The target was protein adenylyltransferase, in a sequence that may represent a single domain: MEVELSISAKKKTRSVSQRGVKTAEEIAEILRSQMPELSRRYKVASIGIFGSYLRGEADEESDIDLLVDLEDGDEPLTLLEFIALENHLSDLLGAKVDLVEKSALKPAIGRRILEEVQMV

The starting minibinder was: SMQERLKRIFEPYYERYRRGEVGGLEAVELFLGQLQKDLEELEDPEDRRQMIEAIERVKYMIVVKGPNAVNWLAKRLLN

Here is the predicted structure of the unmutated complex.
Amino acid sequence: MEVELSISAKKKTRSVSQRGVKTAEEIAEILRSQMPELSRRYKVASIGIFGSYLRGEADEESDIDLLVDLEDGDEPLTLLEFIALENHLSDLLGAKVDLVEKSALKPAIGRRILEEVQMV
Amino acid sequence: SMQERLKRIFEPYYERYRRGEVGGLEAVELFLGQLQKDLEELEDPEDRRQMIEAIERVKYMIVVKGPNAVNWLAKRLLN
Repeated sequence: MEVELSISAKKKTRSVSQRGVKTAEEIAEILRSQMPELSRRYKVASIGIFGSYLRGEADEESDIDLLVDLEDGDEPLTLLEFIALENHLSDLLGAKVDLVEKSALKPAIGRRILEEVQMV
Repeated sequence: SMQERLKRIFEPYYERYRRGEVGGLEAVELFLGQLQKDLEELEDPEDRRQMIEAIERVKYMIVVKGPNAVNWLAKRLLN
């Protein structure tokens, strides 16, 4: 009786510890479903996944690395609106997002990211 | 608003950069230094949170963009 309950509790503990890390495919599906809102509200033209989540190396401490391209037009996002977009993505995905804007990258770093990124 | 505060702090450093008085990286580092000083005097928790987030974004932009961080910030603050 006690041994069976102890085994069950251990299984549940392991299951809970795995809940917080989404796969790259799960992240892509959520982003894809939200693209109309991201485009309308934050001027997102495209978004992609790179880094540890793309490589399948993420853990609960890993930031989600996202590459964004923005349609800045006549009224570009302000600094605080860009930060709000990053925070919104963190809330949406359930982990800290590290949002990188494509146009903001130095050429060498940009080439490295663009070689690995998976666009949604 | 904090967005207007950040703009007012940034504008004089950007003008020095435009006039050739400082390089782009120096302009952004001076801006960052002033934000850090202003943070020490902010008392409102929401203002402090927004300032901390701005400081961290500026630090990140220095790393990923180097001297051209000044032009990215101008787009986000002066338009």

All structures and binding effects described here were predicted by computation, and none was measured.

The first mutant combined M61I and R76L. Binder M61 only grazed target A104, whereas R76 formed salt bridges with target D72 and E101, lay against T78 and L79, and hydrogen-bonded to the backbone of L77 and L79. Judged against the starting design, the mutant's predicted hold was far looser. No reliable complex emerged. Leucine cannot pair with carboxylates, which probably mattered, although M61I may have contributed. The starting design remained the parent sequence.

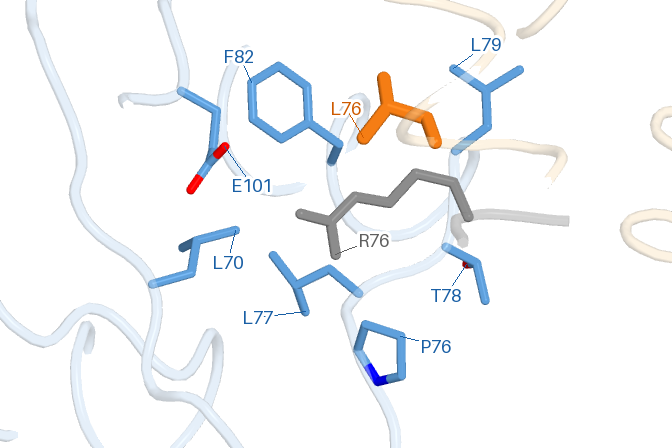
R76L near target L77, T78, L79 and E101, with the old side chain in gray, the new one in orange and target residues in blue. Dashes in these pictures mark polar contacts in a single prediction; the description keeps to bonds found in a majority of the models.

L6F and K75G altered a binder leucine resting on target L80 and a lysine that paired with target D72 and touched P76. The mutations were predicted to weaken binding greatly and were dropped. F6 still met target L80, but binder M2 no longer did, and G75 only skimmed target P76 and L77. Glycine removed a salt bridge and may have loosened helix 4, while the bulkier phenylalanine may have shifted helix 1.

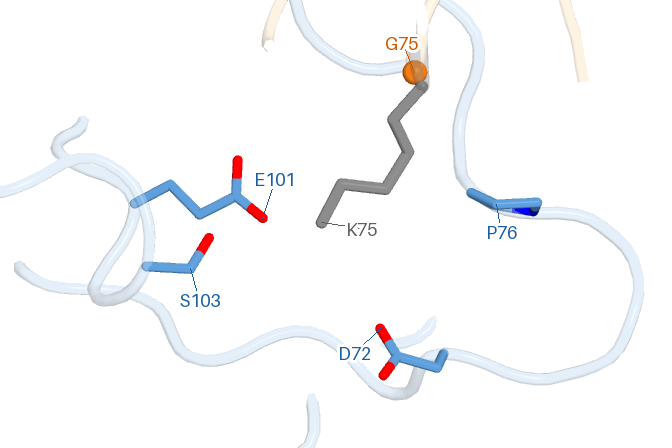
K75G beside target D72, P76, E101 and S103.

R57E was paired with L73R. Binder R57 lay across target L79, F82 and I83, formed a salt bridge with E86 and hydrogen-bonded to the L99 backbone; binder L73 brushed target L79. Applied to the parent sequence, the pair yielded a far looser binder in the model and was discarded. The mutant could not be placed with confidence. Plausibly, the glutamate repelled target E86, or the new arginine brought charge too near a hydrophobic patch.

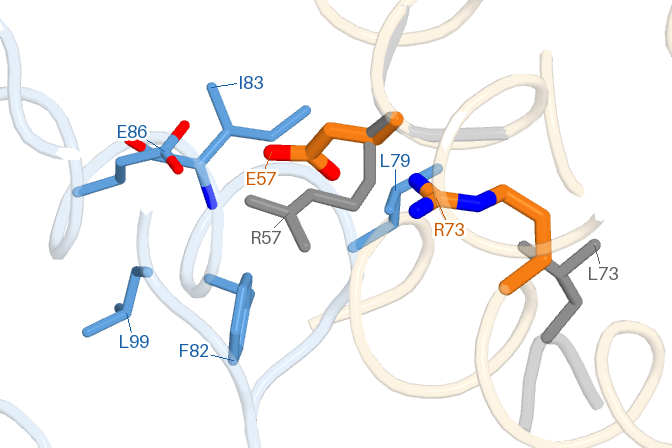
R57E and L73R, laid onto the parent's pose, with target L79, F82, I83, E86 and L99.

L6R and V64E replaced the binder leucine touching target L80 and a valine at the fringe of target K106 and I109. With both in place, the binder was expected to bind much more loosely, so the parent sequence stood. No dependable binding mode was found. Each mutation put a charge where a nonpolar group had been, and the cost of drawing such charges out of water is one possible explanation.

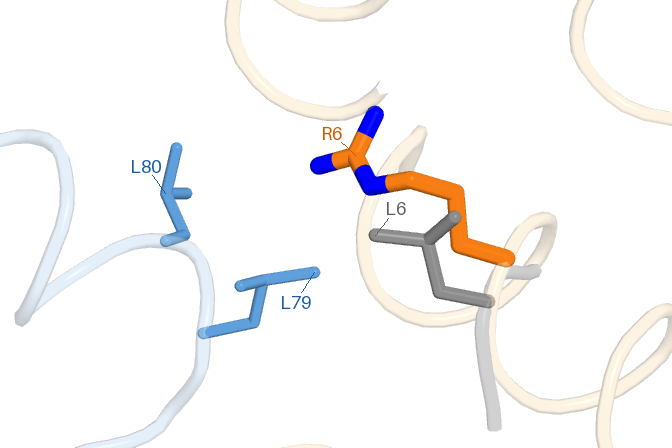
L6R next to target L79 and L80.

R57F and K75M changed the binder residues that formed salt bridges with target E86 and D72, respectively. Relative to the parent sequence, the computed grip was looser, and neither was kept. F57 still covered target L79, F82 and I83 but made no polar bonds, and M75 made only glancing contacts. The lost charge pairs, or the fit of a rigid ring at position 57, could have been responsible.

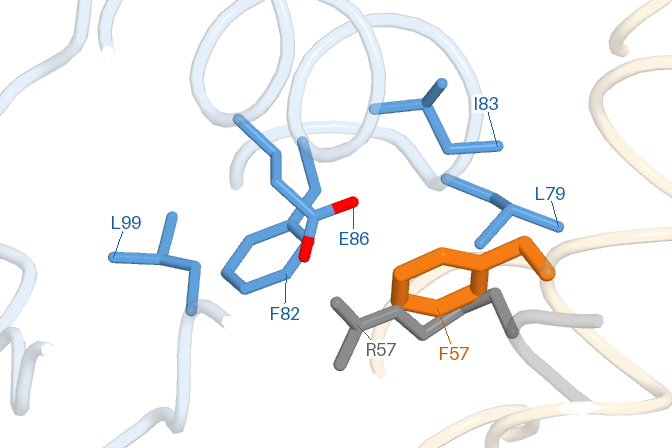
R57F among target L79, F82, I83, E86 and L99.

V64E was then combined with R76V, changing the valine near target K106 and I109 and the arginine paired with target D72 and E101. The prediction was that these mutations weakened binding, and they were set aside. E64 found no lasting partner. V76 retained contact with target T78 and L79, including the backbone hydrogen bond to L79, but lost both salt bridges and the bond to L77. This suggested that the charged tip at position 76 was useful, though its effect was not isolated.

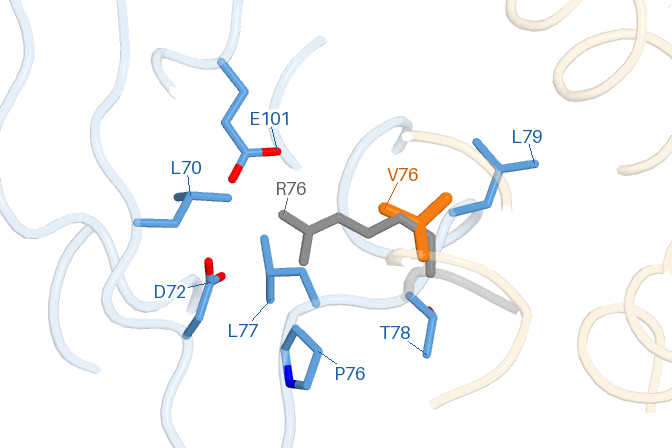
R76V with target D72, L77, T78, L79 and E101.

Y60W and L77P replaced a binder tyrosine lying against target D98 and a leucine touching target L79. Together they yielded a far weaker predicted binder, which was not pursued. The model gave no trustworthy arrangement of the chains. Proline lacks the amide hydrogen that a helix uses, so it may have distorted the end of helix 4 beside binder R76; the tryptophan's part remained unknown.

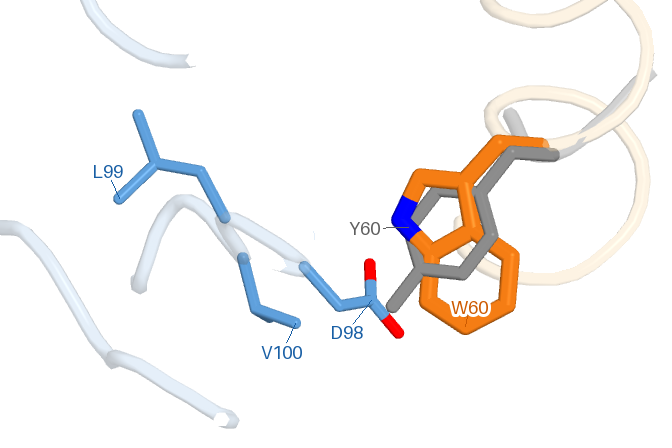
Y60W, laid onto the parent's pose, beside target D98, L99 and V100.

V64Y and V70L enlarged two binder valines, the first just reaching target K106 and I109, the second making no persistent contact. Once they were introduced, the binder was predicted to bind more tightly, and this mutant became the parent sequence. Y64 settled against target V100, while L70 still had no regular partner on the target. The tyrosine probably reached nonpolar surface that valine could not, although L70 may have helped within the binder.

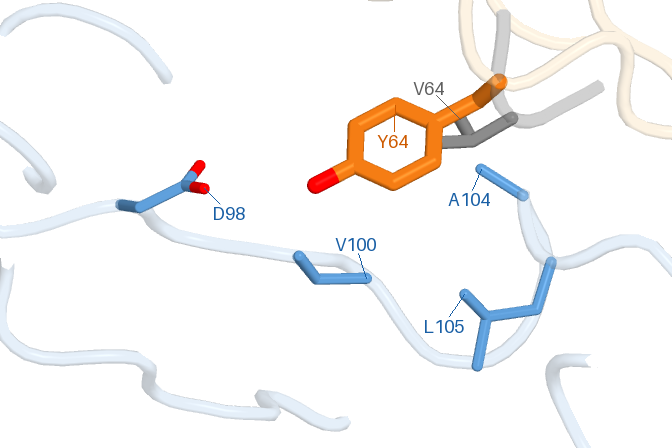
V64Y near target D98, V100, A104 and L105.

P67I came with W72L. Binder P67 had no stable target contact, while W72 lay against target L79, F82 and A104 and hydrogen-bonded to E101. Compared with the new parent sequence, the modelled hold was far looser, and the pair was rejected. L72 kept only target A104, and I67 grazed V100 and A104. Binder K75 gained bonds to target E101 and S103, but binder Q3 lost its bond to the L80 backbone and R57 left L79. The interface apparently shifted, and either mutation could have caused this.

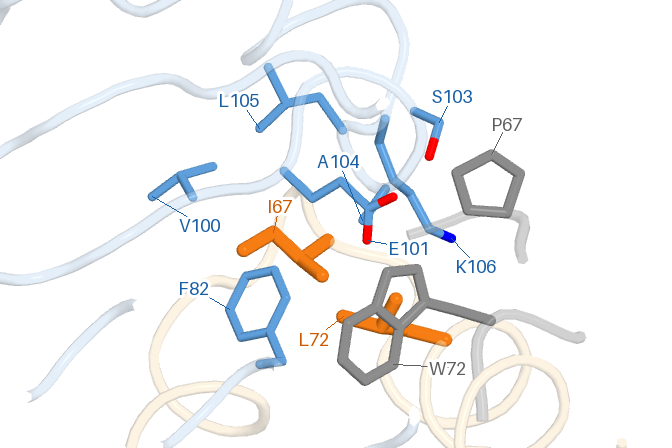
W72L and P67I with target F82, V100, E101 and A104.

E53T and W72F changed the same tryptophan and a binder glutamate that touched target I83 and hydrogen-bonded to N87. They were computed to weaken binding greatly, leaving the parent sequence in place. T53 still met target I83, and F72 met L79 and F82, but both hydrogen bonds disappeared. Binder R57 also withdrew from target L79 and F82, and binder Q3 again lost its bond to L80. The penalty may have reflected these losses together.

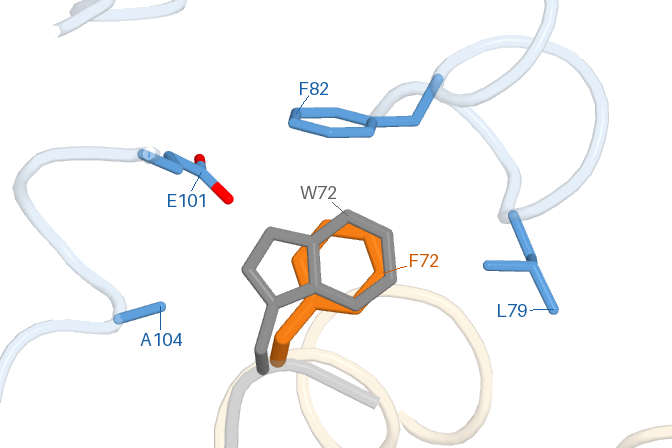
W72F, with the old binder laid onto the new pose, near target L79, F82, E101 and A104.

Y60K and K65Y altered helix 3 residues that, in this parent, only brushed target K96 and K106, respectively. The exchange yielded a far tighter predicted binder, which became the parent sequence. K60 formed salt bridges with target E86 and D98, despite the like charge of K96 nearby. Y65 rested on target A104 and L105 and hydrogen-bonded to the E101 backbone. Binder Y64 gained a hydrogen bond to target D98 and contact with L105, and the binder's V63 backbone bonded to target K106. These gains presumably outweighed the loss of binder Q3's bond to target L80 and R57's contact with L79.

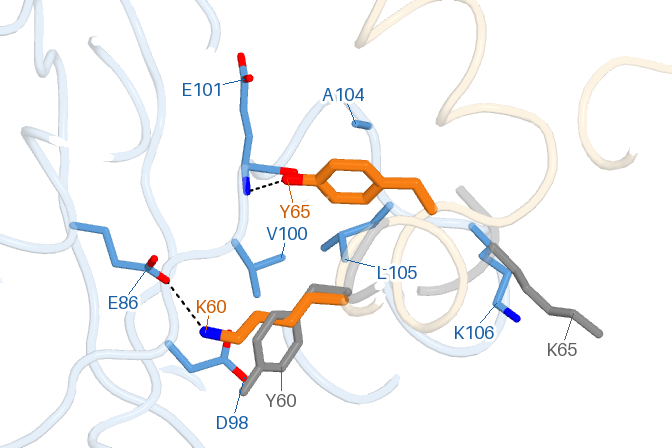
K65Y and Y60K, with the old binder laid onto the new pose, among target E86, D98, E101, A104 and L105.

Y64K was tried with N79Q. Binder Y64 now touched target V100, L105, I109 and I113, hydrogen-bonded to D98 and shared a backbone bond with K106; binder N79 touched target P76. With these mutations, the binder was expected to bind more loosely, and they were not retained. Q79 kept its predecessor's contact. K64 formed a salt bridge with target D98 but, of the hydrophobic cluster, reached only V100. The added charge pair seemed a poor substitute for the ring's broad contact.

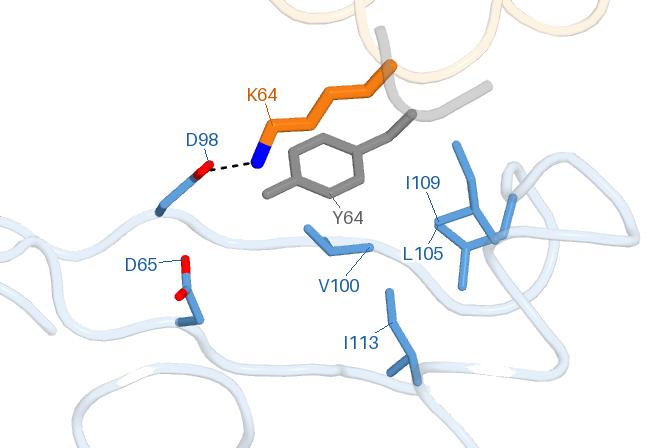
Y64K with target D98, V100, L105, I109 and I113.

Y65E and L77S replaced the binder tyrosine engaging target E101, A104 and L105 and the leucine on target L79. Against the parent sequence, the predicted hold was looser, so neither was carried forward. E65 touched only target A104, and S77 had no steady partner. Binder V63 lost its bond to target K106 and Y64 left V100, although new contacts arose around target T78, L79 and L80. A carboxylate near target E101, or the loss of leucine's nonpolar contact, could explain the decline.

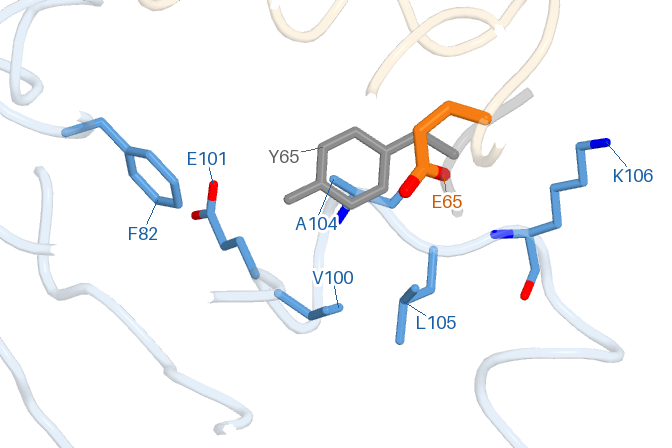
Y65E near target V100, E101, A104, L105 and K106.

R57M and Y65L changed that tyrosine again, along with the binder arginine that touched target F82 and I83 and bonded to E86 and the L99 backbone. The prediction was that binding stayed about the same, and the parent sequence was kept. M57 covered target L79, F82 and I83, while L65 retained A104 and L105 without the hydrogen bond. Binder K60 took over the bond to target L99. A flexible nonpolar chain may have sufficed at position 57 because K60 now served the nearby polar groups.

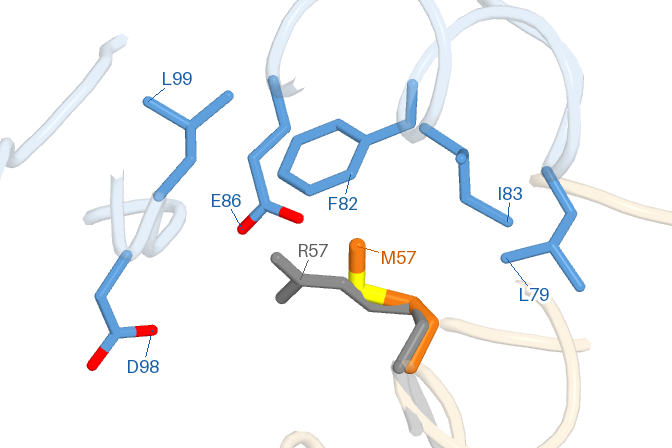
R57M among target L79, F82, I83, E86, D98 and L99.

W72A and R76K altered the binder tryptophan on target L79, F82, E101 and A104 and the arginine engaging target L77, T78, L79 and E101. They yielded a binder computed to be roughly equivalent to the parent sequence, which stayed. A72 scarcely reached target A104. K76 lost the bond to target L77 but preserved the E101 salt bridge and the L79 backbone bond, and it also touched F82. The large ring was evidently dispensable in this setting, perhaps because lysine partly took its place or because helix 3 now made more extensive contact.

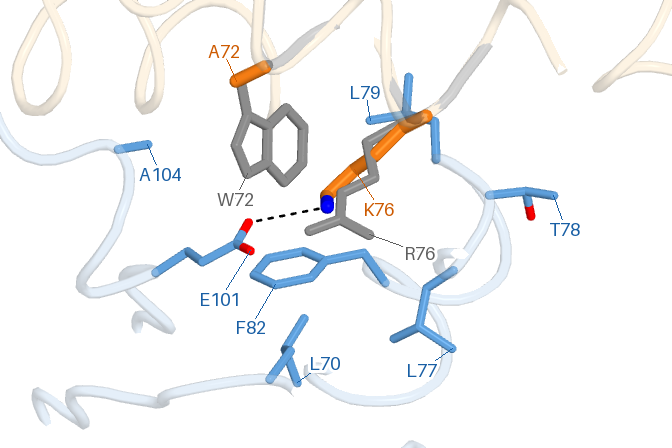
R76K and W72A with target T78, L79, F82, E101 and A104.

R57M was also paired with Y65N, replacing the arginine that bridged to target E86 and the tyrosine on target E101, A104 and L105. So altered, the binder was predicted to bind much as before, and the parent sequence was retained. M57 again covered target L79, F82 and I83, and binder K60 bonded to the L99 backbone. N65 touched only target A104, and binder N68 lost its bond to that residue's backbone. The tolerance of these losses hinted that K60 mattered more than Y65, though neither was tested alone.

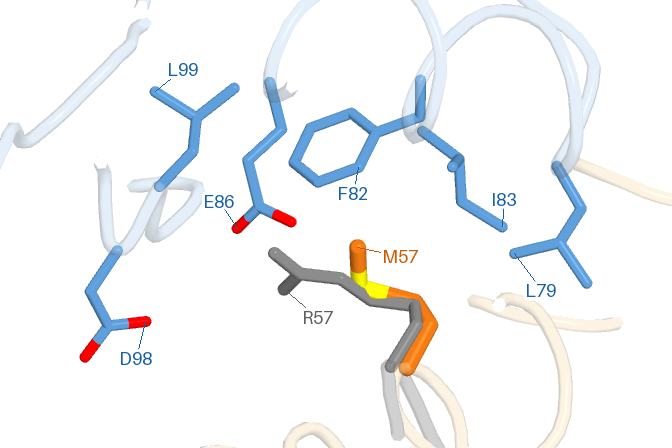
R57M in the mutant carrying Y65N, beside target L79, F82, I83, E86 and L99.

The best design overall carried Y60K, V64Y, K65Y and V70L. Its interface was modelled with confidence, and it was predicted to bind far more tightly than the starting design: SMQERLKRIFEPYYERYRRGEVGGLEAVELFLGQLQKDLEELEDPEDRRQMIEAIERVKKMIVYYGPNALNWLAKRLLN

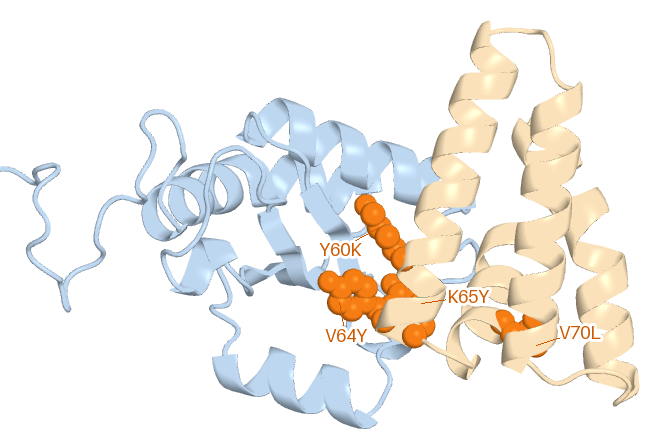
The whole final complex, with the target in pale blue, the binder in pale orange and side chains that differ from the start as orange spheres.

The predictions favored a binder that covered the target's hydrophobic patches and offered positive charge to the acidic residues around them. On helix 3, this meant lysine at position 60, between target E86 and D98, and tyrosine at 64, over target V100, L105, I109 and I113. With those present, position 57 accepted arginine or methionine against target F82 and I83, and position 65 accepted tyrosine or, alongside M57, leucine or asparagine. On helix 4, a basic residue at 76 was favored opposite target E101, and tryptophan at 72 could give way to alanine when accompanied by K76 and the remodelled helix 3. Binder leucines at 6, 73 and 77 covered target L79 and L80.

The predictions disfavored charge at binder positions 6, 64 and 73, glutamate at 57 or 65, uncharged residues at 75 or 76, and proline or serine at 77. Phenylalanine at 57 and leucine or phenylalanine at 72 also appeared only in weaker predicted binders. Because every mutation was tested with a partner, each of these preferences remained an inference.